Target, the DUF3108 domain-containing protein from Massilia: MAEPPPPETEGDVATTRVPNTYRVTPPPSGRIDYRLTRSAPGGAPQDAGQASMAWRSDGNRYTVALDGVLGTLASDGRVDDAGIAPDRARRAVGTGQATTTFDRAAGTIMRAQGGADQLVPGSQDPASLLLQLAGIGLGDARQVKDELEFWVGGAGGAGVERYQVLGPERIETGAGPLDTVRLARMAEHGAPLLELWLAPQHAWMPVQLRLTDADGTVSTQTLAAIAIEAVQEE

Starting nanobody: QVQLQESGGGLVQAGGSLRLSCAASGYFSFLYPSGWYRQAPGKEREFVAAITIIGSTNYADSVKGRFTISRDNAKNTVYLQMNSLKPEDTAVYYCAASDGLDDVFDYWGQGTQVTVSS

Predicted starting complex, target first:
């Protein structure tokens, strides 16, 4: 007699499942300078200075640094079969820093304040995720559809982040109009709303980022200048 | 290929001030660690100041309180503000930059002369 299938667990908790991995081609090294604007709730955008992103990749290892709407972040690590694979993420906190460590031998993501989370293939930090998203577009643009899921080691620990692909959008930038694909992070109650505009013309890099705080303050960084290393075909 | 170009050196009286600048070309970014070193004739190159990827600063004891390293990401430039200059600060000053996230500097400028007269 065949055994009955095991019963499903209570509530079928979807948020406990490990996200799938993607085909990732790391982007070439480069930098983006952004113009930063900020609006109070209901107000017009005001110039708020500058933001920037810089990244390096040699196909085996990467670094990335950000200063902008996500704060001052840095990440370094390797590239593996699941794409960008952080070893260390750093975030400026007051006058110091918080470090998240991805210990692949132990299979853990070590929080700056103590404690650990599971490390799975394709795990990201908030900075490396931008390279991973670009790499998904470069790996196979057909992947940039519907919803993308990531295991992300963030400030409060690791968890699933889901990004809804909202579709093509032409935006104005300091370098003229660009065709983009807009993504929005699906927000938990009380979490800030994050939107990203990836540009296929620029290695799928995020040419615009917008953060809407819980109080309604909107900070937007939009491409002013970009330089990407030319790919050698030899 | 990374090209670093220092400027702002010159002759100054003791007690005076200078600001050195270092500009980088191409896709290079001073979001990565950078710093300043100096070399007086007949002496080894010595550390002066550095700024980390997070924006933290370090200084040699001989310059603390007088020199300030800073960066301007919009201009992709790092600066060394030198105040209360002493004859002992006379040297060629070199901009240094990293291709990674640590303070291991792989790229160097040509140097700019600073001469402090008594």
């Amino acid at each position: 007699m065949a055994e009955p299938p095991p019963p499903e667990t209570e509530g079928d908790v979807a948020t406990t499942r490990v996200p799938n991995t993607y085909r990732v081609t790391p982007p070439p090294s480069g930098r983006i300078d952004y113009r930063l604007t900020r609006s109070a709730p209901g107000g017009a955008p005001q110039d708020a200075g500058q933001a920037s992103m810089a990244w390096r990749s040699d196909g085996n290892r990467y670094t990335v640094a950000l200063d902008g709407v996500l704060g001052t972040l840095a990440s370094d690590g390797r590239v593996d079969d699941a794409g960008i694979a952080p070893d260390r993420a750093r975030r400026a906190v007051g006058t110091g820093q918080a470090t998240t460590t991805f210990d692949r031998a132990a299979g853990t993501i070590m929080r700056a304040q103590g404690g650990a989370d599971q490390l799975v293939p394709g795990s990201q930090d908030p900075a490396s995720l931008l390279l991973q998203l670009a790499g998904i577009g470069l790996g196979d643009a057909r992947q940039v559809k519907d919803e993308l899921e990531f295991w992300v080691g963030g400030a409060g620990g690791a968890g699933v982040e889901r990004y809804q692909v909202l579709g093509p959008e032409r935006i104005e930038t300091g370098a003229g109009p660009l065709d983009t694909v807009r993504l929005a992070r699906m927000a938990e109650h009380g979490a800030p709303l994050l939107e990203l505009w990836l540009a296929p013309q620029h290695a799928w890099m995020p040419v615009q980022l917008r953060l809407t705080d819980a109080d309604g303050t909107v900070s937007t960084q939009t491409l002013a200048a970009i330089a990407i290393e030319a790919v050698q075909e030899e | 290929q990374v090209q670093l170009q220092e400027s702002g050196g010159g002759l100054v009286q003791a007690g005076g001030s200078l600001r050195l600048s270092c500009a980088a070309s191409g896709y290079f970014s001073f979001l990565y660690p950078s710093g300043w070193y100096r070399q007086a004739p007949g002496k080894e190159r010595e550390f002066v100041a550095a700024i980390t990827i997070i924006g933290s600063t370090n200084y040699a004891d001989s310059v603390k309180g007088r020199f300030t390293i800073s960066r301007d990401n919009a201009k992709n430039t790092v600066y060394l503000q030198m105040n209360s200059l002493k004859p002992e600060d006379t040297a060629v000053y070199y901009c240094a930059a990293s291709d990674g996230l640590d303070d291991v500097f792989d790229y160097w400028g040509q140097g700019t002369q600073v001469t402090v007269s008594s």

Residues are numbered sequentially along each chain. Every structure described here, and every gain, loss or neutral result, is a computational estimate, not a measurement.

The site lay mainly on target strands, where small residues such as A65, A74 and A92 were interspersed with arginines, notably R31, R56, R88, R90 and R91. Loop residues S29, T95 and E229 lay at its margins. In the starting model, the binder's CDR1 placed Y27 near A227 and E229, and Y32 against A54, R56 and T63. CDR2 contributed I53 and I54. In CDR3, D99 formed a salt bridge with target R56, while L101 packed around A74 and D76.

### Y27D with F28L

The first candidate changed two adjacent CDR1 residues. Y27 had packed against target S29, G30, R56, A227 and E229, and F28 against R56. The pair was predicted to be severely damaging, and the starting design remained the incumbent. The model no longer placed the binder reliably. Loss of the aromatic ring at 27 probably contributed, but the pair could not be separated.

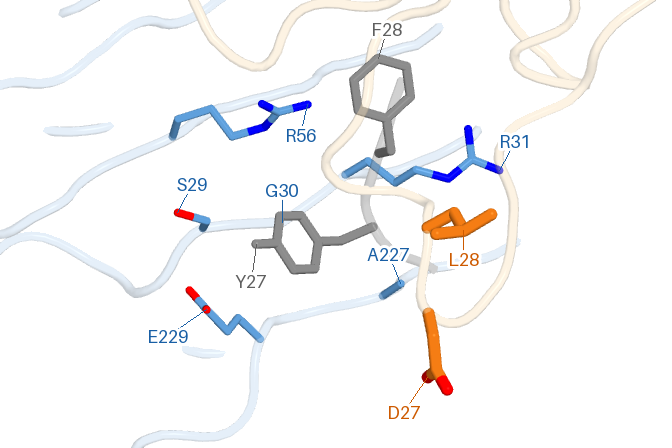
Y27D and F28L laid onto the earlier pose, near target S29, G30, R31, R56, A227 and E229; old side chains are gray, new ones orange and target residues blue. These views use one predicted model apiece and draw its polar contacts as dashes; the text counts only contacts that most of the models share.

### G26E with L31Y

G26 had made only slight contact with target R31 and A227, whereas L31 had packed against S52, M53 and A65. This candidate was predicted to bind far worse, so the incumbent was kept. No dependable placement emerged from which to read new contacts. Both new side chains were larger, and crowding was possible, though unproven.

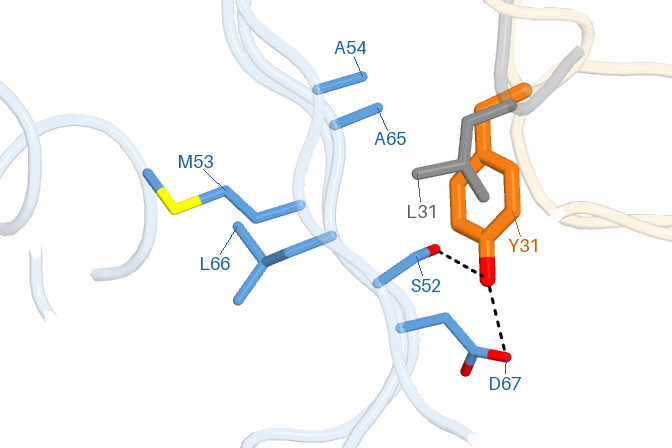
L31Y beside target S52, M53, A54, A65, L66 and D67.

### S29V with I53L

In CDR1, S29 had packed against target R31; in CDR2, I53 had covered A65 and A74. Together the substitutions were predicted to be severely damaging, and the incumbent stood. The binding pose became unreliable, and the earlier contacts did not show which change was responsible.

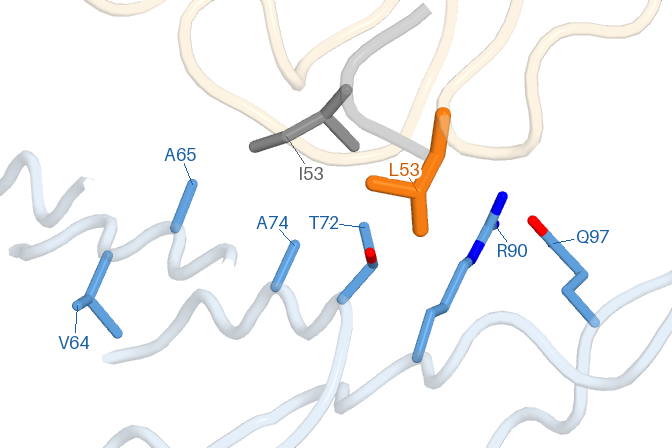
I53L beside target V64, A65, T72, A74, R90 and Q97.

### F28L with D99V

F28 had packed against target R56, the same arginine that D99 engaged through a salt bridge. The candidate was predicted to bind worse and was not carried forward. V99 still packed against R56 and its backbone hydrogen-bonded to T63, but the salt bridge was gone; L28 only grazed R31. Removing a negative charge opposite an arginine was a plausible cause, although F28L may have contributed.

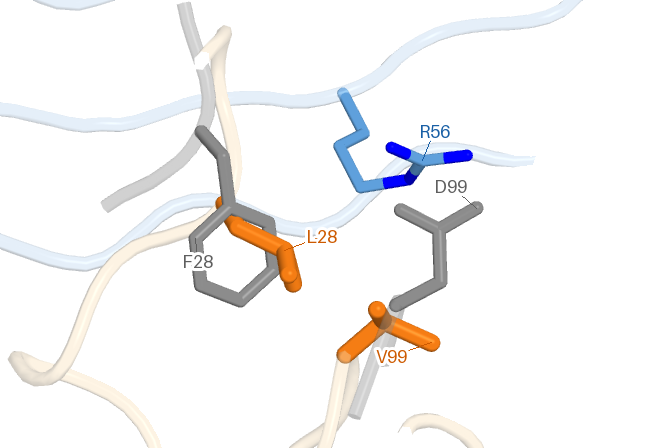
D99V and F28L near target R56.

### T52D with I53L

T52 had no steady target contact, while I53 packed against A65 and A74. This pair was predicted to bind better and became the new incumbent. L53 now packed against T72, L73, R90 and R91, D52 lightly touched Q97, and the Y27 side chain gained a hydrogen bond to the backbone of E229. Leucine's different branching may have suited this patch, but the benefit belonged to the pair.

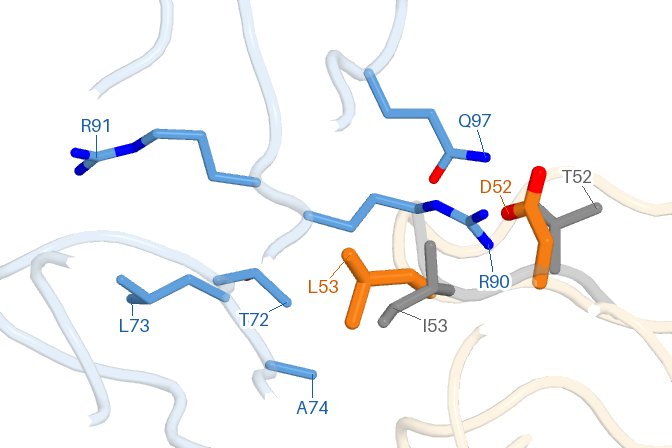
I53L and T52D, with the old binder laid onto the new pose, near target T72, L73, A74, R90, R91 and Q97.

### F28L with Y32I

In the new incumbent, the backbone of F28 hydrogen-bonded to target R31. Y32 packed against T63, A65 and A74, and its side chain hydrogen-bonded to the backbones of V64 and S75. The double substitution was predicted to be severely damaging and was rejected. The pose shifted, leaving I32 without steady contact. Isoleucine has neither tyrosine's ring nor its hydroxyl, a likely but not isolated cause.

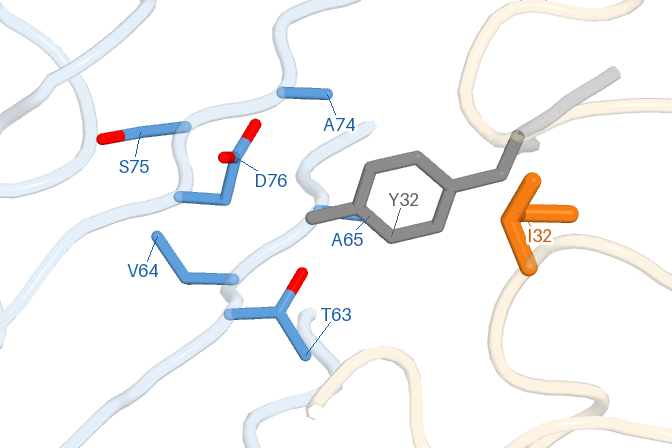
Y32I beside target T63, V64, A65, A74, S75 and D76.

### D103V

This single CDR3 substitution replaced D103, which formed a salt bridge with target R90. It was predicted to bind far worse, leaving the incumbent unchanged. V103 made no steady contact, and a new salt bridge between D102 and R88 apparently did not compensate. The likely reason was the loss of negative charge facing R90.

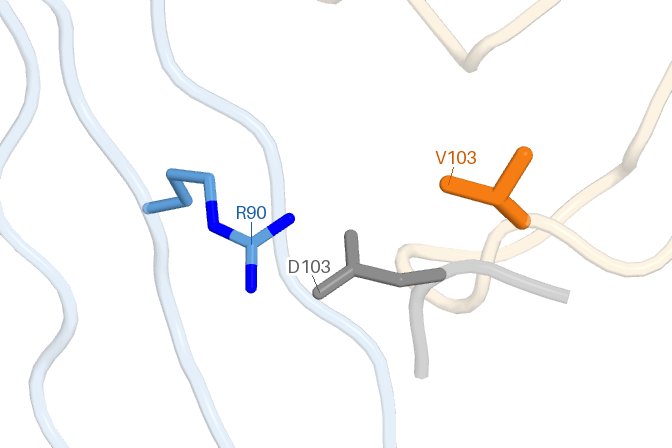
D103V near target R90.

### I54L with L101V

I54 had packed against target A92, G96 and Q97. L101 had covered A74, R88, A89 and R90, with backbone hydrogen bonds to D76 and R90. The candidate was predicted to bind worse, and the incumbent was retained. L54 moved to T72 and Q97, while V101 packed only against T63. Valine's smaller side chain may have covered less surface, but I54L was also present.

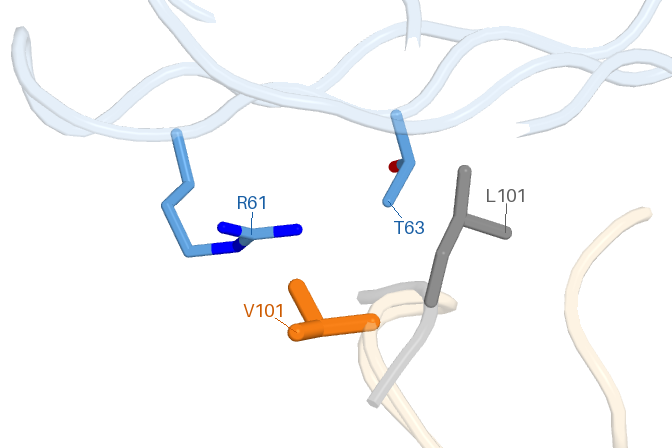
L101V, with the old binder laid onto the new pose, near target R61 and T63.

### I54S

Here position 54 was changed alone, from the isoleucine that packed against A92, G96 and Q97. The substitution was predicted to be advantageous, and the candidate became the incumbent. S54 kept contact with A92 and G96, and its side chain hydrogen-bonded to the backbone of T95, as did that of S56. A small polar residue probably suited this edge better than a purely hydrophobic one.

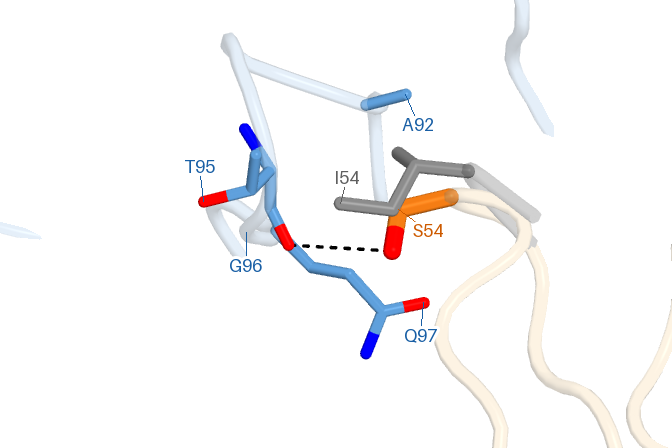
I54S beside target A92, T95, G96 and Q97.

### D99E

D99 still held its salt bridge with target R56 when it was lengthened to glutamate. The substitution was predicted to be tolerated, with binding about the same; the incumbent was not replaced. E99 preserved the salt bridge, so retention of the negative charge probably explained the neutral result.

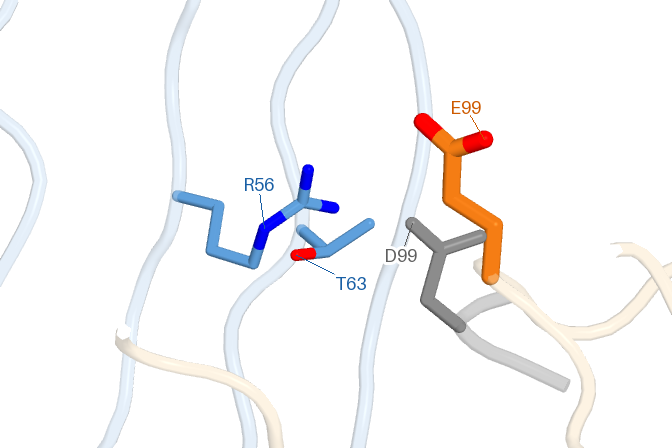
D99E near target R56 and T63.

### Y27F with L101I

Y27 packed against S29, G30, A227 and E229, and its side chain hydrogen-bonded to the E229 backbone. L101 packed across A74, S75, D76, R88, A89 and R90. Predicted binding was essentially unchanged, and the incumbent stayed. F27 kept most of the packing without the hydrogen bond, whereas I101 packed only against T63. Keeping an aromatic ring at 27 may have helped, though opposing effects within the pair could not be excluded.

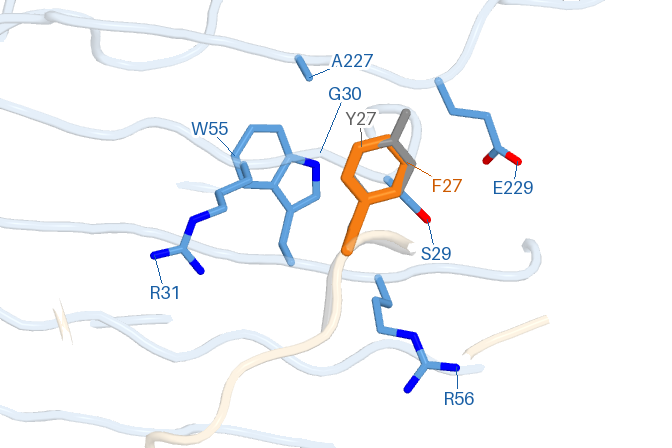
Y27F near target S29, G30, R31, W55, R56, A227 and E229.

### Y27N

The same tyrosine, with its packing and its hydrogen bond to the E229 backbone, was next replaced by asparagine alone. This was predicted to be severely damaging, and the incumbent remained. The model offered no trustworthy placement. Asparagine is polar but lacks an aromatic ring, which probably mattered here.

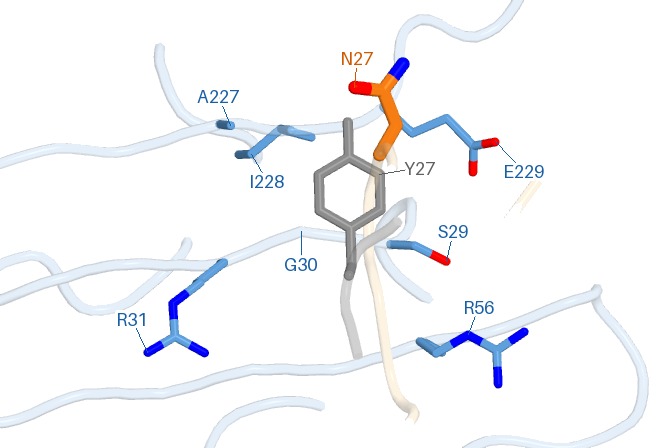
Y27N laid onto the earlier pose, near target S29, G30, R31, R56, A227, I228 and E229.

### D52Q with S54M

D52 had packed against target Q97; S54 had contacted A92 and G96 and hydrogen-bonded to the backbone of T95. The pair was predicted to bind far worse and was set aside. The pose shifted, Q52 lost steady contact, and M54 packed against T72, R90, R91 and A92. Methionine's bulk and lack of a hydroxyl may have been unsuitable, but D52Q could also have contributed.

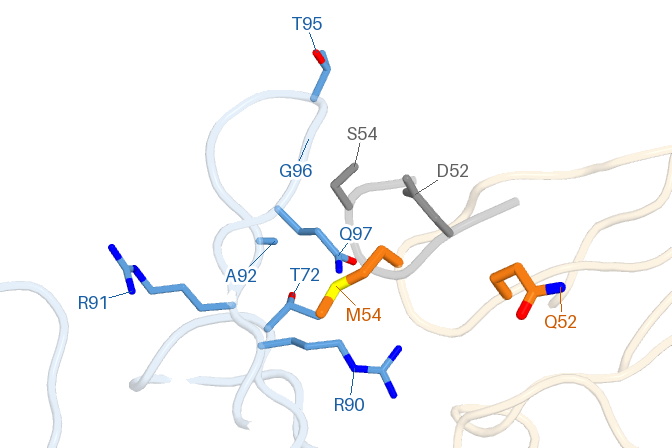
S54M and D52Q near target T72, R90, R91, A92, T95, G96 and Q97.

### S54N with L101E

This candidate altered S54, with its hydrogen bond to the T95 backbone, and L101, which packed across A74, S75, D76, R88, A89 and R90. It was predicted to be severely damaging, and the incumbent held. No reliable pose was obtained. Putting a charged residue in place of packed leucine was a plausible liability, but S54N was not tested separately.

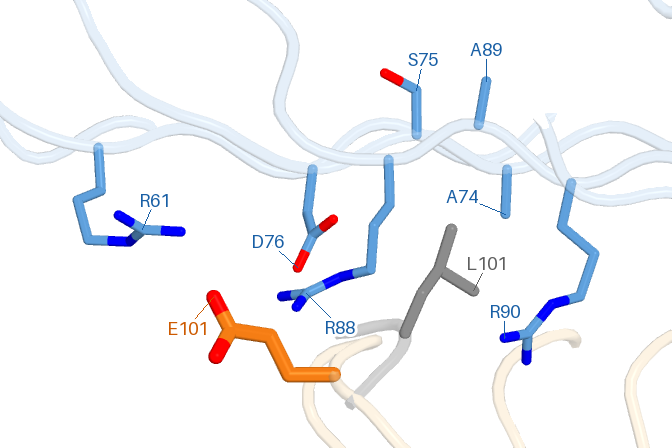
L101E laid onto the earlier pose, near target R61, A74, S75, D76, R88, A89 and R90.

### Y32W with D99Y

Y32 packed against T63, A65 and A74 and hydrogen-bonded to the backbones of V64 and S75, while D99 held its salt bridge with R56. Replacing both was predicted to bind far worse, so neither substitution was retained. The binder could not be placed dependably. Tryptophan is larger and lacks the hydroxyl, and D99Y removes a negative charge; either could have been responsible.

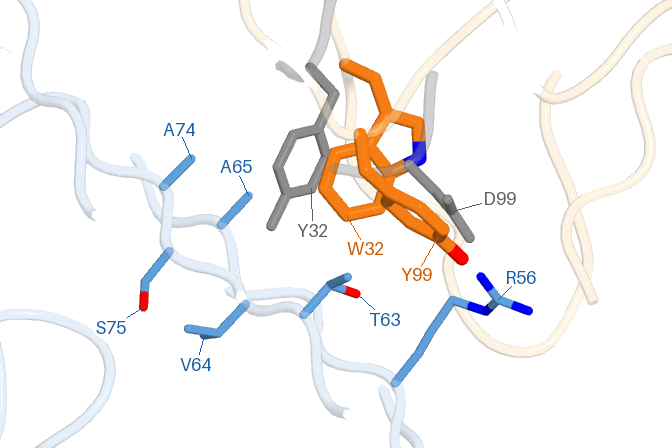
Y32W and D99Y laid onto the earlier pose, near target R56, T63, V64, A65, A74 and S75.

### Y27Q with S54G

Y27 contributed packing and a hydrogen bond to the E229 backbone; S54 contacted A92 and G96 and hydrogen-bonded to the backbone of T95. The candidate was predicted to be severely damaging, and the incumbent was kept. Q27 contacted G30, R31 and E229, G54 retained only a backbone hydrogen bond to Q97, and the D103–R90 salt bridge disappeared. Loss of the ring at 27 and of the side chain at 54 may both have mattered.

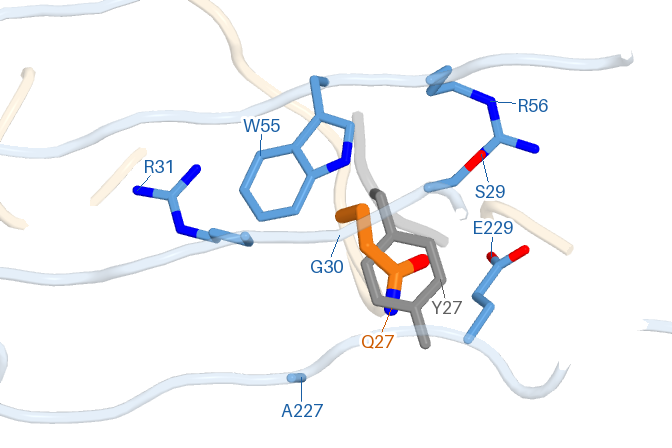
Y27Q near target S29, G30, R31, W55, R56, A227 and E229.

### Y27F with F28Y

Y27 again began with its packing and E229 backbone hydrogen bond, while F28 made only slight contact with R31, A54 and R56. The pair was predicted to bind better and replaced the incumbent. F27 packed against S29, G30, R31, A227 and E229, without the hydrogen bond; Y28 just reached R56. Aromaticity was preserved at both positions, but the contacts did not clearly explain the gain.

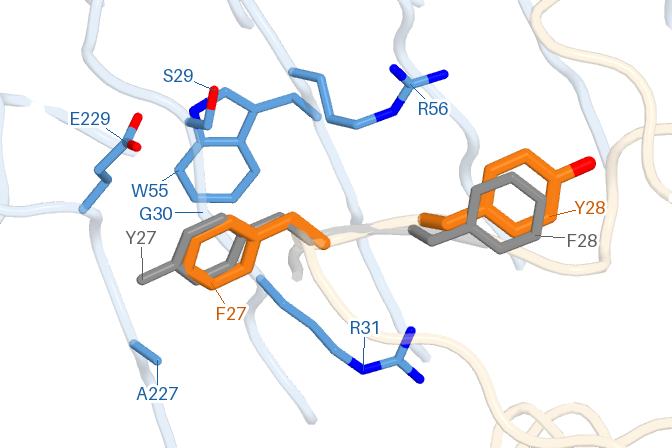
Y27F and F28Y near target S29, G30, R31, W55, R56, A227 and E229.

### The selected design and what the target favours

That last candidate was the overall best, predicted to bind far better than the starting design. It carried Y27F, F28Y, T52D, I53L and I54S.

Selected nanobody: QVQLQESGGGLVQAGGSLRLSCAASGFYSFLYPSGWYRQAPGKEREFVAAIDLSGSTNYADSVKGRFTISRDNAKNTVYLQMNSLKPEDTAVYYCAASDGLDDVFDYWGQGTQVTVSS

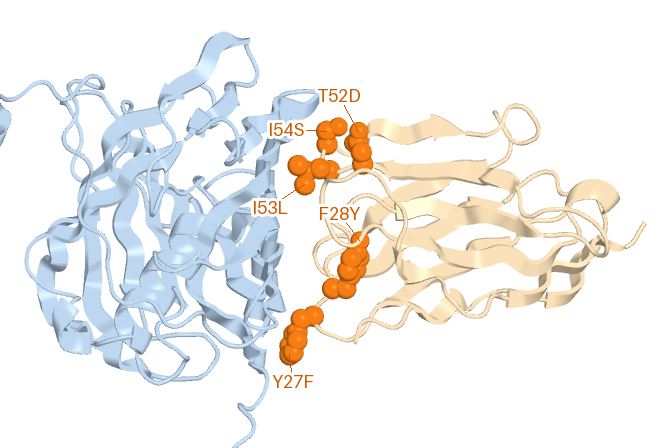
The whole complex, with the target pale blue, the binder pale orange and side chains that differ from the start shown as orange spheres.

The predictions favoured an aromatic residue at binder position 27, near target S29, G30, A227 and E229: phenylalanine appeared in a neutral pair and a better one, whereas asparagine alone was severely damaging. Y32 was best left as tyrosine, though both replacements were tested in pairs. Acidic residues were favoured at 99, facing R56, and at 103, facing R90; glutamate was tolerated at 99, while valine at 103 was severely damaging.

In CDR2, leucine at 53 suited the T72, L73, R90 and R91 patch in the successful pair with D52, but had also appeared in a failed pair. Serine at 54 had the clearest support, beside A92, G96 and the T95 backbone; bulkier or side-chain-free replacements did poorly in combinations. At 101, a hydrophobic residue seemed preferable, with leucine the safest choice and glutamate best avoided, although no substitution there was tested alone.